The target is an ABM domain-containing protein from Alphaproteobacteria.

Target sequence: MIFEQATIQVAPEKAEAFEAAIASTAPLFRKAHGCTSLALERIVETPGRYVLRIGWNTVEDHTETFTKSADFAEFVATAGPFMTGTPSVIHVVSTTLF

Starting antibody Fv, with VH and VL each numbered sequentially: VH: QVQLVQSGAEVKKPGSSVKVSCKASGGSFSKSPFSWVRQAPGQGLEWMGWIFPKSGKTNYAQKFQGRVIITADESSNTAYMELNSLKSEDTAVYYCAKREYDFDYEGGKYIVRFKEIWGQGTMVTVSS VL: DIVLTQTPLSLPVSLGDQASISCRSSQSLLDSDGDSNLHWYLQKPGQSPKLLIYKVSNRASGVPDRFSGSGSGTDFTLKISRVEAEDLGVYFCSQNGFFFLWTFGAGTKLELK

Co-folded model of the target and the binder:
Amino acid sequence: MIFEQATIQVAPEKAEAFEAAIASTAPLFRKAHGCTSLALERIVETPGRYVLRIGWNTVEDHTETFTKSADFAEFVATAGPFMTGTPSVIHVVSTTLF
Amino acid sequence: QVQLVQSGAEVKKPGSSVKVSCKASGGSFSKSPFSWVRQAPGQGLEWMGWIFPKSGKTNYAQKFQGRVIITADESSNTAYMELNSLKSEDTAVYYCAKREYDFDYEGGKYIVRFKEIWGQGTMVTVSS
Amino acid sequence: DIVLTQTPLSLPVSLGDQASISCRSSQSLLDSDGDSNLHWYLQKPGQSPKLLIYKVSNRASGVPDRFSGSGSGTDFTLKISRVEAEDLGVYFCSQNGFFFLWTFGAGTKLELK
Repeated sequence: MIFEQATIQVAPEKAEAFEAAIASTAPLFRKAHGCTSLALERIVETPGRYVLRIGWNTVEDHTETFTKSADFAEFVATAGPFMTGTPSVIHVVSTTLF
Repeated sequence: QVQLVQSGAEVKKPGSSVKVSCKASGGSFSKSPFSWVRQAPGQGLEWMGWIFPKSGKTNYAQKFQGRVIITADESSNTAYMELNSLKSEDTAVYYCAKREYDFDYEGGKYIVRFKEIWGQGTMVTVSS
Repeated sequence: DIVLTQTPLSLPVSLGDQASISCRSSQSLLDSDGDSNLHWYLQKPGQSPKLLIYKVSNRASGVPDRFSGSGSGTDFTLKISRVEAEDLGVYFCSQNGFFFLWTFGAGTKLELK
């Protein structure tokens, strides 16, 4: 189970519009090769800060396939205007403990 | 190679509208939106908006909201920019352009490059 | 609203001269990766703009190495080490915020004395 975790900051007053914009990009991920899930997590402690959590079969499905697609360009054009800076991105391997 | 070919020059009266076309031919730049930029005589460049042809998604510069309509025909790889309620200050050369980003994720960081191509421009003259 | 201010507006030169063109942004263009999204274009009379330099210092394909860009944040410079006749025209700086939202400077005309 590989997950991309992208930490995103937006201006708190634009949060509702950002959430709608991210929701509108769900079809791009749903059809992406190797994408297994998509969730937007709102960080409770910090208004306007989010984790976009994306399941991938492999890291390369994200970094080499999706990142070089037309759908990624559309995602960036849709969500990017809300962001105050470039997202911080890591990949994790998840082990379910219960 | 890739070319962006625009429709010919137009002379318009104030209050009318104009629709400029931009056709992409060749095999590259398929991942990028069409962008529209204008240049009044002797002046700088002014971004108007973009469209992703496949989804039809658009974004317009605030200055042109309500007056510009950008559309596309994916099957012919052609974009259109329509500007309504023309005024003399809308006299300009109108360009389409495509920019395609390349993102490489290596060693924990992104390397971002892009390439870009412009159409030949379409002169629109608004005069009484 | 980002404003790009170019100086000078006109730069008369002789062929073989060094040339230096400045662009100042009203706001920092640094992104979180330490890059600045500032680009340079050349437009010759009757032609569309052509990209010369992207992201401050990266030469576009086919651009000679006599062109170089530098700067960070708010202050940027384009240099031409030895001006050739094909380099004459109007130079624009440009920024693109969060991609695809373009702003342009007013231009600097590089012309013969």

Nothing here has been tested at the bench: the structures and all effects on binding are a model's predictions.

## Round 1

We begin with VH F52Y, and the design ranks worse. In CDR-H2, Phe52 lies against Ala73, Glu74 and Ala77 on a target helix. Tyrosine keeps the alanines but loses Glu74, the pose shifts, and VH Ser55 gives up its hydrogen bond to that glutamate. The added hydroxyl may be hard to accommodate on this shallow surface. The starting design remains the current lead.

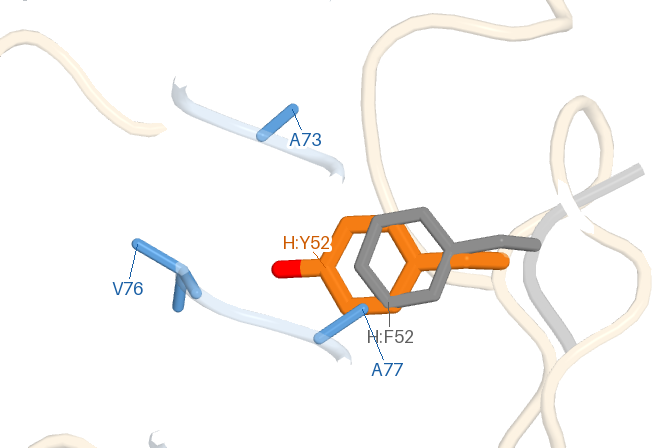
VH F52Y beside target Ala73, Val76 and Ala77, with the old binder laid onto the new pose, the old side chain gray, the new one orange and target residues blue. Only one of the repeated predictions is pictured each time, with dashes for its possible hydrogen bonds; only those that persist from model to model count as bonds in the text.

## Round 2

Combining VH D102N and D104T with VL F98S and F100R brings a large predicted loss. Both CDR-H3 aspartates form salt bridges with target Lys68, which neutral replacements cannot do. In CDR-L3, Phe98 covers target Gly80 and the Met83 to Gly85 loop, while Phe100 rests on Ala77. The variant has no reliable pose, and we cannot separate the lost charges from the lost rings.

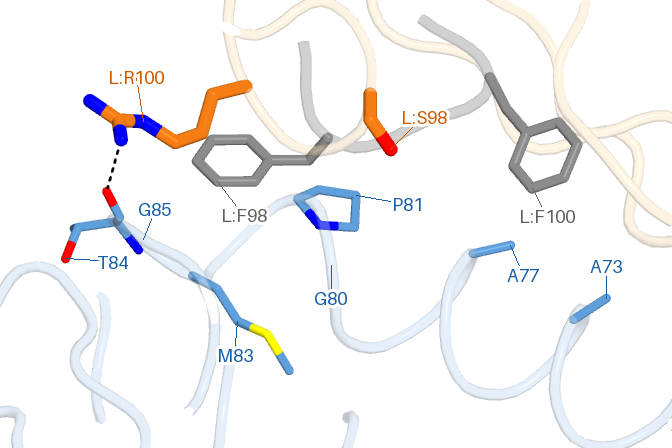
VL F98S and F100R, with target Ala77, Gly80, Pro81 and Met83 to Gly85.

## Round 3

With VH Y105F, the modelled interface improves. Tyr105 in CDR-H3 touches target Thr63 and His91; phenylalanine keeps these and adds His62 and Val89, spanning helix and strand. Dropping the hydroxyl perhaps lets the ring settle better in this setting. Although VH Lys31 loses a hydrogen bond to the backbone of target Lys68, this becomes the current lead.

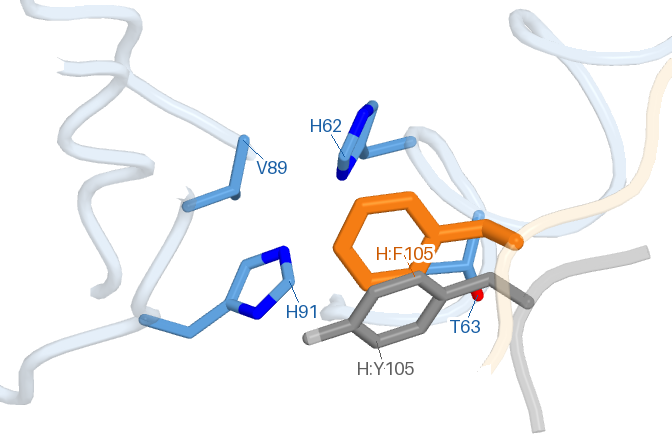
VH Y105F among target His62, Thr63, Val89 and His91.

## Round 4

Next come VH F52N and F103Q with VL D33L, and the result ranks far worse. The VH substitutions put polar amides in place of rings that press on the target, Phe52 around Ala73 and Ala77, and Phe103 on Thr67, Phe72 and Ala73. VL Asp33 only grazes target Thr86. Lost hydrophobic packing is a plausible cause, but the model cannot place the variant with confidence.

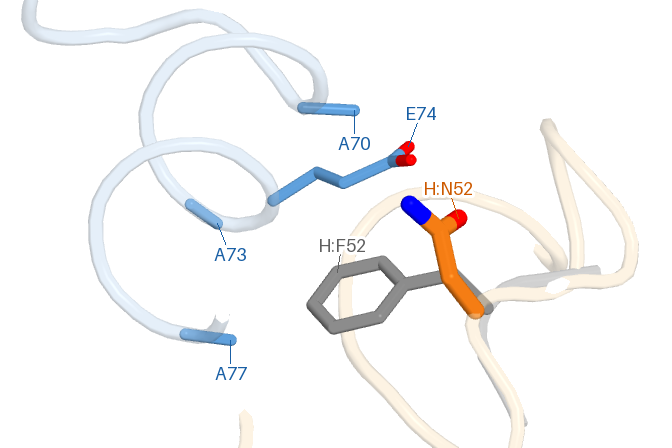
VH F52N laid onto the earlier design's pose, with target Ala70, Ala73, Glu74 and Ala77.

## Round 5

VH K54R leaves the ranking about where it is. Lys54 in CDR-H2 sits near the target's Lys31, positive beside positive. Arginine preserves that pairing and finds no new partner, so the current lead stands.

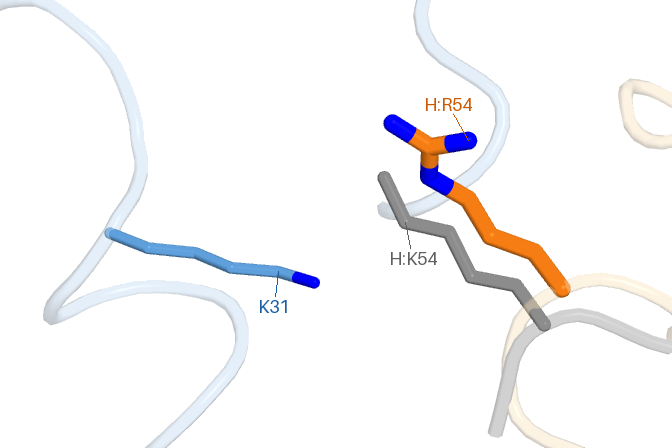
VH K54R near target Lys31.

## Round 6

VH F103Q on its own is far inferior by the score. Phe103 packs against target Thr67, Phe72 and Ala73, while its backbone hydrogen-bonds to Lys68. With glutamine, no dependable pose emerges. Glutamine offers the same backbone, so the ring is probably what matters, as a hydrophobic anchor. This substitution could by itself account for round 4.

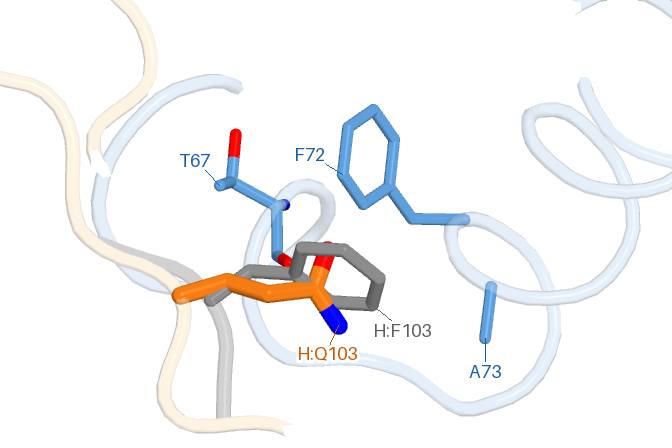
VH F103Q with target Thr67, Phe72 and Ala73.

## Round 7

VH K54R returns alongside VL S32H and F100G, for a predicted gain. Arg54 is still near target Lys31, but now it also packs on Ala70 and Glu74 and forms salt bridges with Asp71 and Glu74. In CDR-L1, Ser32 only brushes the target loop, whereas His32 reaches Ser88. Gly100 gives up the contact with Ala77.

Since K54R alone makes no difference, the VL substitutions may allow a fit in which arginine reaches the acids. All three carry forward in the current lead.

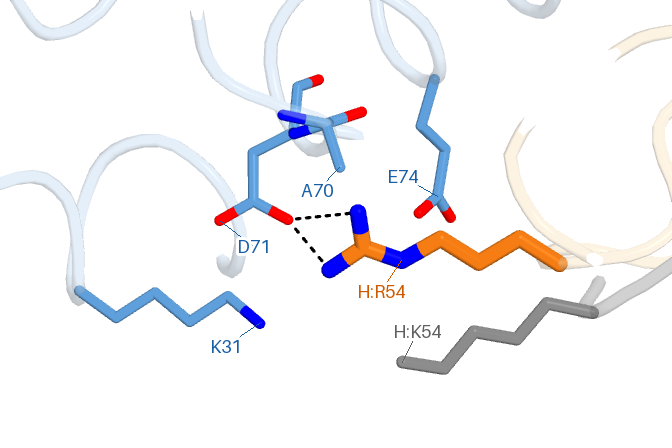
VH K54R with target Lys31, Ala70, Asp71 and Glu74, the old binder laid onto the new pose.

## Round 8

We now take VH K31T, P33Y and F105Y together with VL D33N, and the design ranks better. In CDR-H1, Thr31 keeps the lysine's contact with target Ala70 and adds Ala73. Pro33 has no lasting contact, while Tyr33 lies on Ala77 and hydrogen-bonds to its backbone. VL Asn33 packs on target Thr86, where aspartate makes a hydrogen bond.

Restoring VH Tyr105 reverses round 3 yet keeps the same neighbors, so either ring can evidently occupy that site. Fuller coverage of the helix may explain the gain, though no substitution is isolated. The whole set enters the current lead.

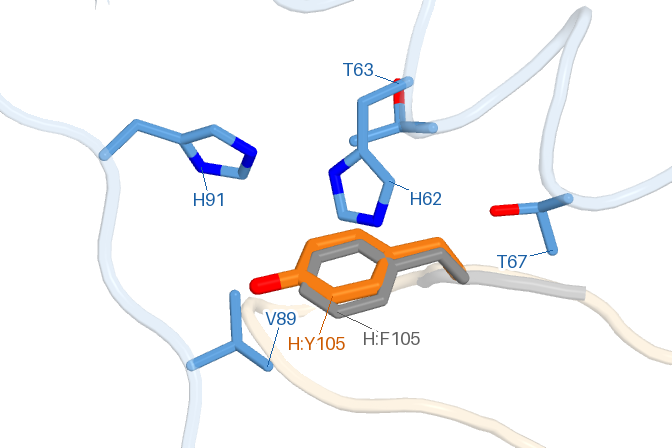
VH F105Y with target His62, Thr63, Thr67, Val89 and His91.

## Round 9

With VH T31D and D104A plus VL D31I and F98R, the modelled interface deteriorates sharply. Charges replace VH Thr31, beside the target's alanines, and VL Phe98, over its loop. Alanine cannot keep the salt bridge to target Lys68, and isoleucine lacks the carboxylate of VL Asp31, a residue that hydrogen-bonds to Thr86. No trustworthy pose remains, and any of these could contribute.

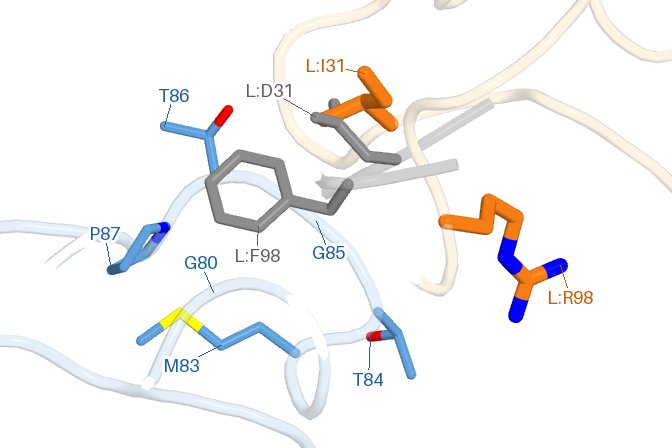
VL F98R and D31I laid onto the earlier design's pose, with target Gly80 and Met83 to Pro87.

## Round 10

VH F52L and Y105F, joined by VL N33D and F98Y, give a predicted loss. Leu52 holds only target Ala77, letting go of Ala73 and Glu74, and VL Asp33 scarcely reaches Thr86. VH Phe105 and VL Tyr98 keep their predecessors' contacts. Reduced coverage at VH 52 is a reasonable suspect, though unproven, and we keep the current lead.

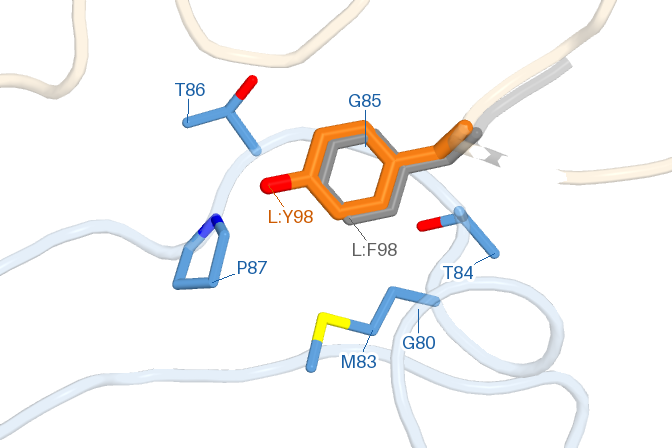
VL F98Y against target Gly80 and Met83 to Pro87.

## Round 11

The score is essentially unmoved by VH K57T. Lys57 in CDR-H2 just skims target Ala77, and threonine skims Ala77 and Thr78. This looks like a peripheral position with little need for a charge. The substitution is not kept.

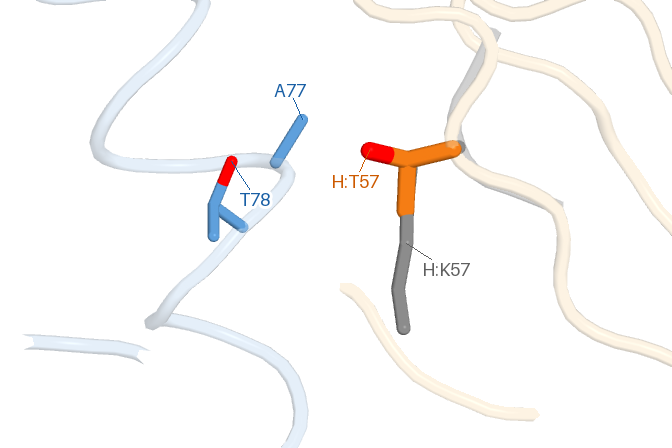
VH K57T beside target Ala77 and Thr78.

## Round 12

VL F98N ranks level with the current lead. Phenylalanine spreads across target Gly80, Met83, Gly85, Thr86 and Pro87. Asparagine retains Met83 and Gly85 and hydrogen-bonds to the backbone of Gly80, while VL Asn33 gains a bond to Thr86. Polar contacts with this exposed stretch apparently offset the lost packing, so a ring is not essential. Phe98 stays.

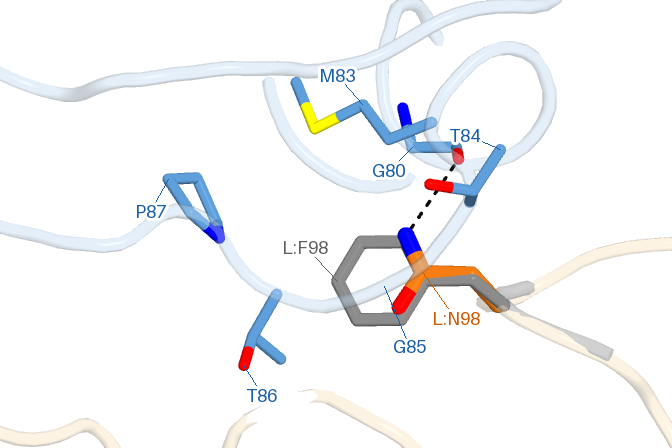
VL F98N with target Gly80 and Met83 to Pro87.

## Round 13

For VH Y33H, the prediction shows no real change. Histidine still rests on target Ala77 but lacks tyrosine's hydrogen bond to the backbone. That bond therefore seems dispensable, with either ring covering the alanine adequately. The current lead retains Tyr33.

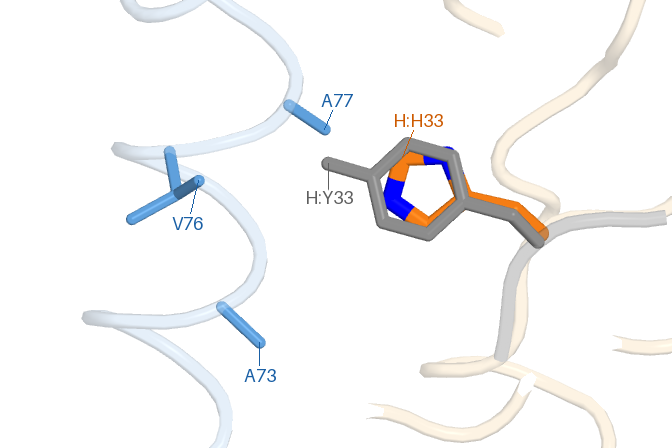
VH Y33H near target Ala73, Val76 and Ala77.

## Round 14

A variant with VH Y33T and D104E and VL H32S and F98L is inferior by the score. Thr33 loses hold of target Ala77. Glu104 keeps its charge but not the salt bridge to Lys68, suggesting that length matters too. VL Leu98 leaves the loop for Val76, without the backbone bond asparagine offers. VL Ser32 does gain a hydrogen bond to the backbone of Thr86, but the set is dropped, with no single cause established.

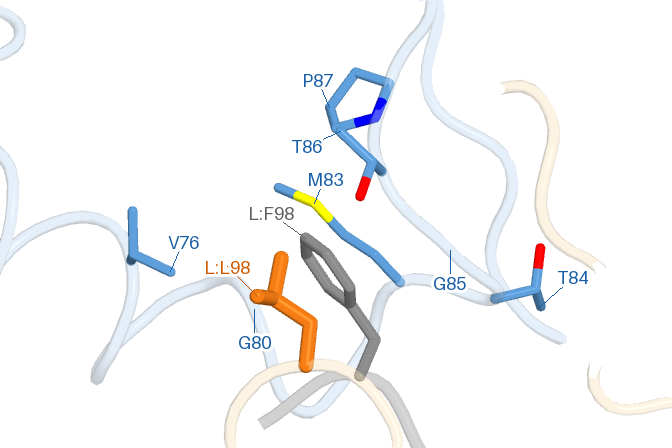
VL F98L with target Val76, Gly80 and Met83 to Pro87.

## Round 15

VH F52L and Y110A with VL D31K and F98W rank much worse. Tyr110 in CDR-H3 hydrogen-bonds to target His62 and packs on Thr67, Phe72, Thr86 and Val89; alanine merely grazes Thr86 and Pro87. VL Lys31 touches the loop without aspartate's hydrogen bonds to Thr86. VH Leu52 loses Ala77, and VH Arg54 loses its salt bridge to Asp71. VL Trp98 still covers much of the loop, so the missing tyrosine and polar contacts are likelier, though untested, explanations.

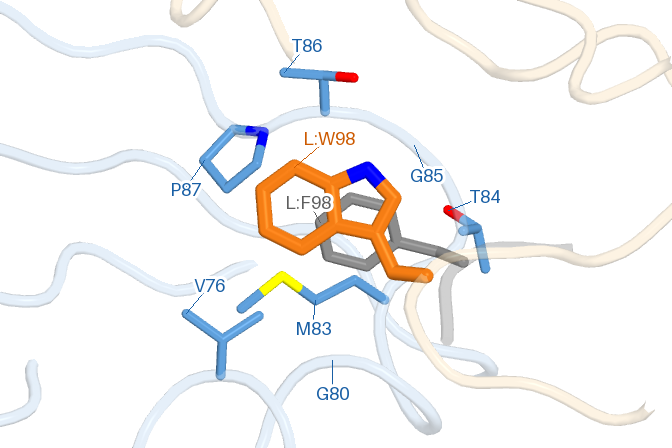
VL F98W with target Val76, Gly80 and Met83 to Pro87.

## What the target asks of a binder

The best design is that of round 8, which ranks far better than the start and has a confidently predicted interface. It carries VH K31T, P33Y and K54R, and VL S32H, D33N and F100G.

Its sequence is: VH: QVQLVQSGAEVKKPGSSVKVSCKASGGSFSTSYFSWVRQAPGQGLEWMGWIFPRSGKTNYAQKFQGRVIITADESSNTAYMELNSLKSEDTAVYYCAKREYDFDYEGGKYIVRFKEIWGQGTMVTVSS VL: DIVLTQTPLSLPVSLGDQASISCRSSQSLLDHNGDSNLHWYLQKPGQSPKLLIYKVSNRASGVPDRFSGSGSGTDFTLKISRVEAEDLGVYFCSQNGFFGLWTFGAGTKLELK

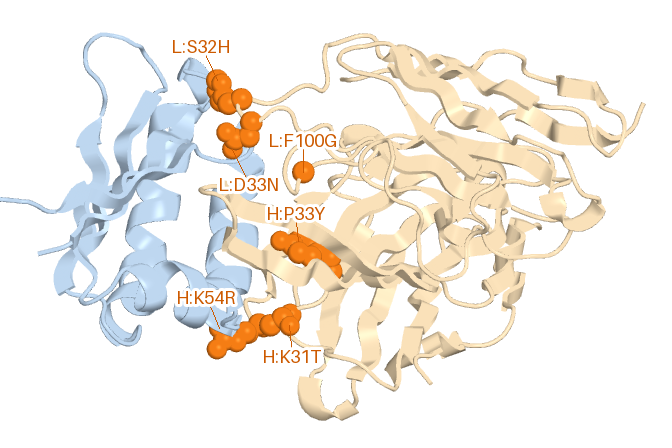
The whole final complex, target pale blue and binder pale orange, with side chains that differ from the start as orange spheres.

The predictions favor aromatic packing on the target's helical face. The clearest case is VH Phe103 against Phe72 and Val76. They also favor VH Phe52 across Ala73, Glu74 and Ala77, and tyrosine or histidine at VH 33 over Ala77, with Thr31 nearby. Toward the strand, either phenylalanine or tyrosine serves at VH 105, and Tyr110 links helix, loop and strand.

Around those rings, the preferred designs match the target's charges, with VH Asp102 and Asp104 at Lys68, and VH Arg54 at Asp71 and Glu74. At the target loop, VL Asp31 supplies hydrogen bonds to Thr86, and VL 98 accepts phenylalanine or asparagine. VH 57 appears permissive.

The single substitutions argue against glutamine at VH 103 and tyrosine at VH 52. More tentatively, because the evidence comes from combinations, the predictions discourage shrinking VH Phe52 or Tyr110, altering the aspartates that meet Lys68, and replacing VL Asp31.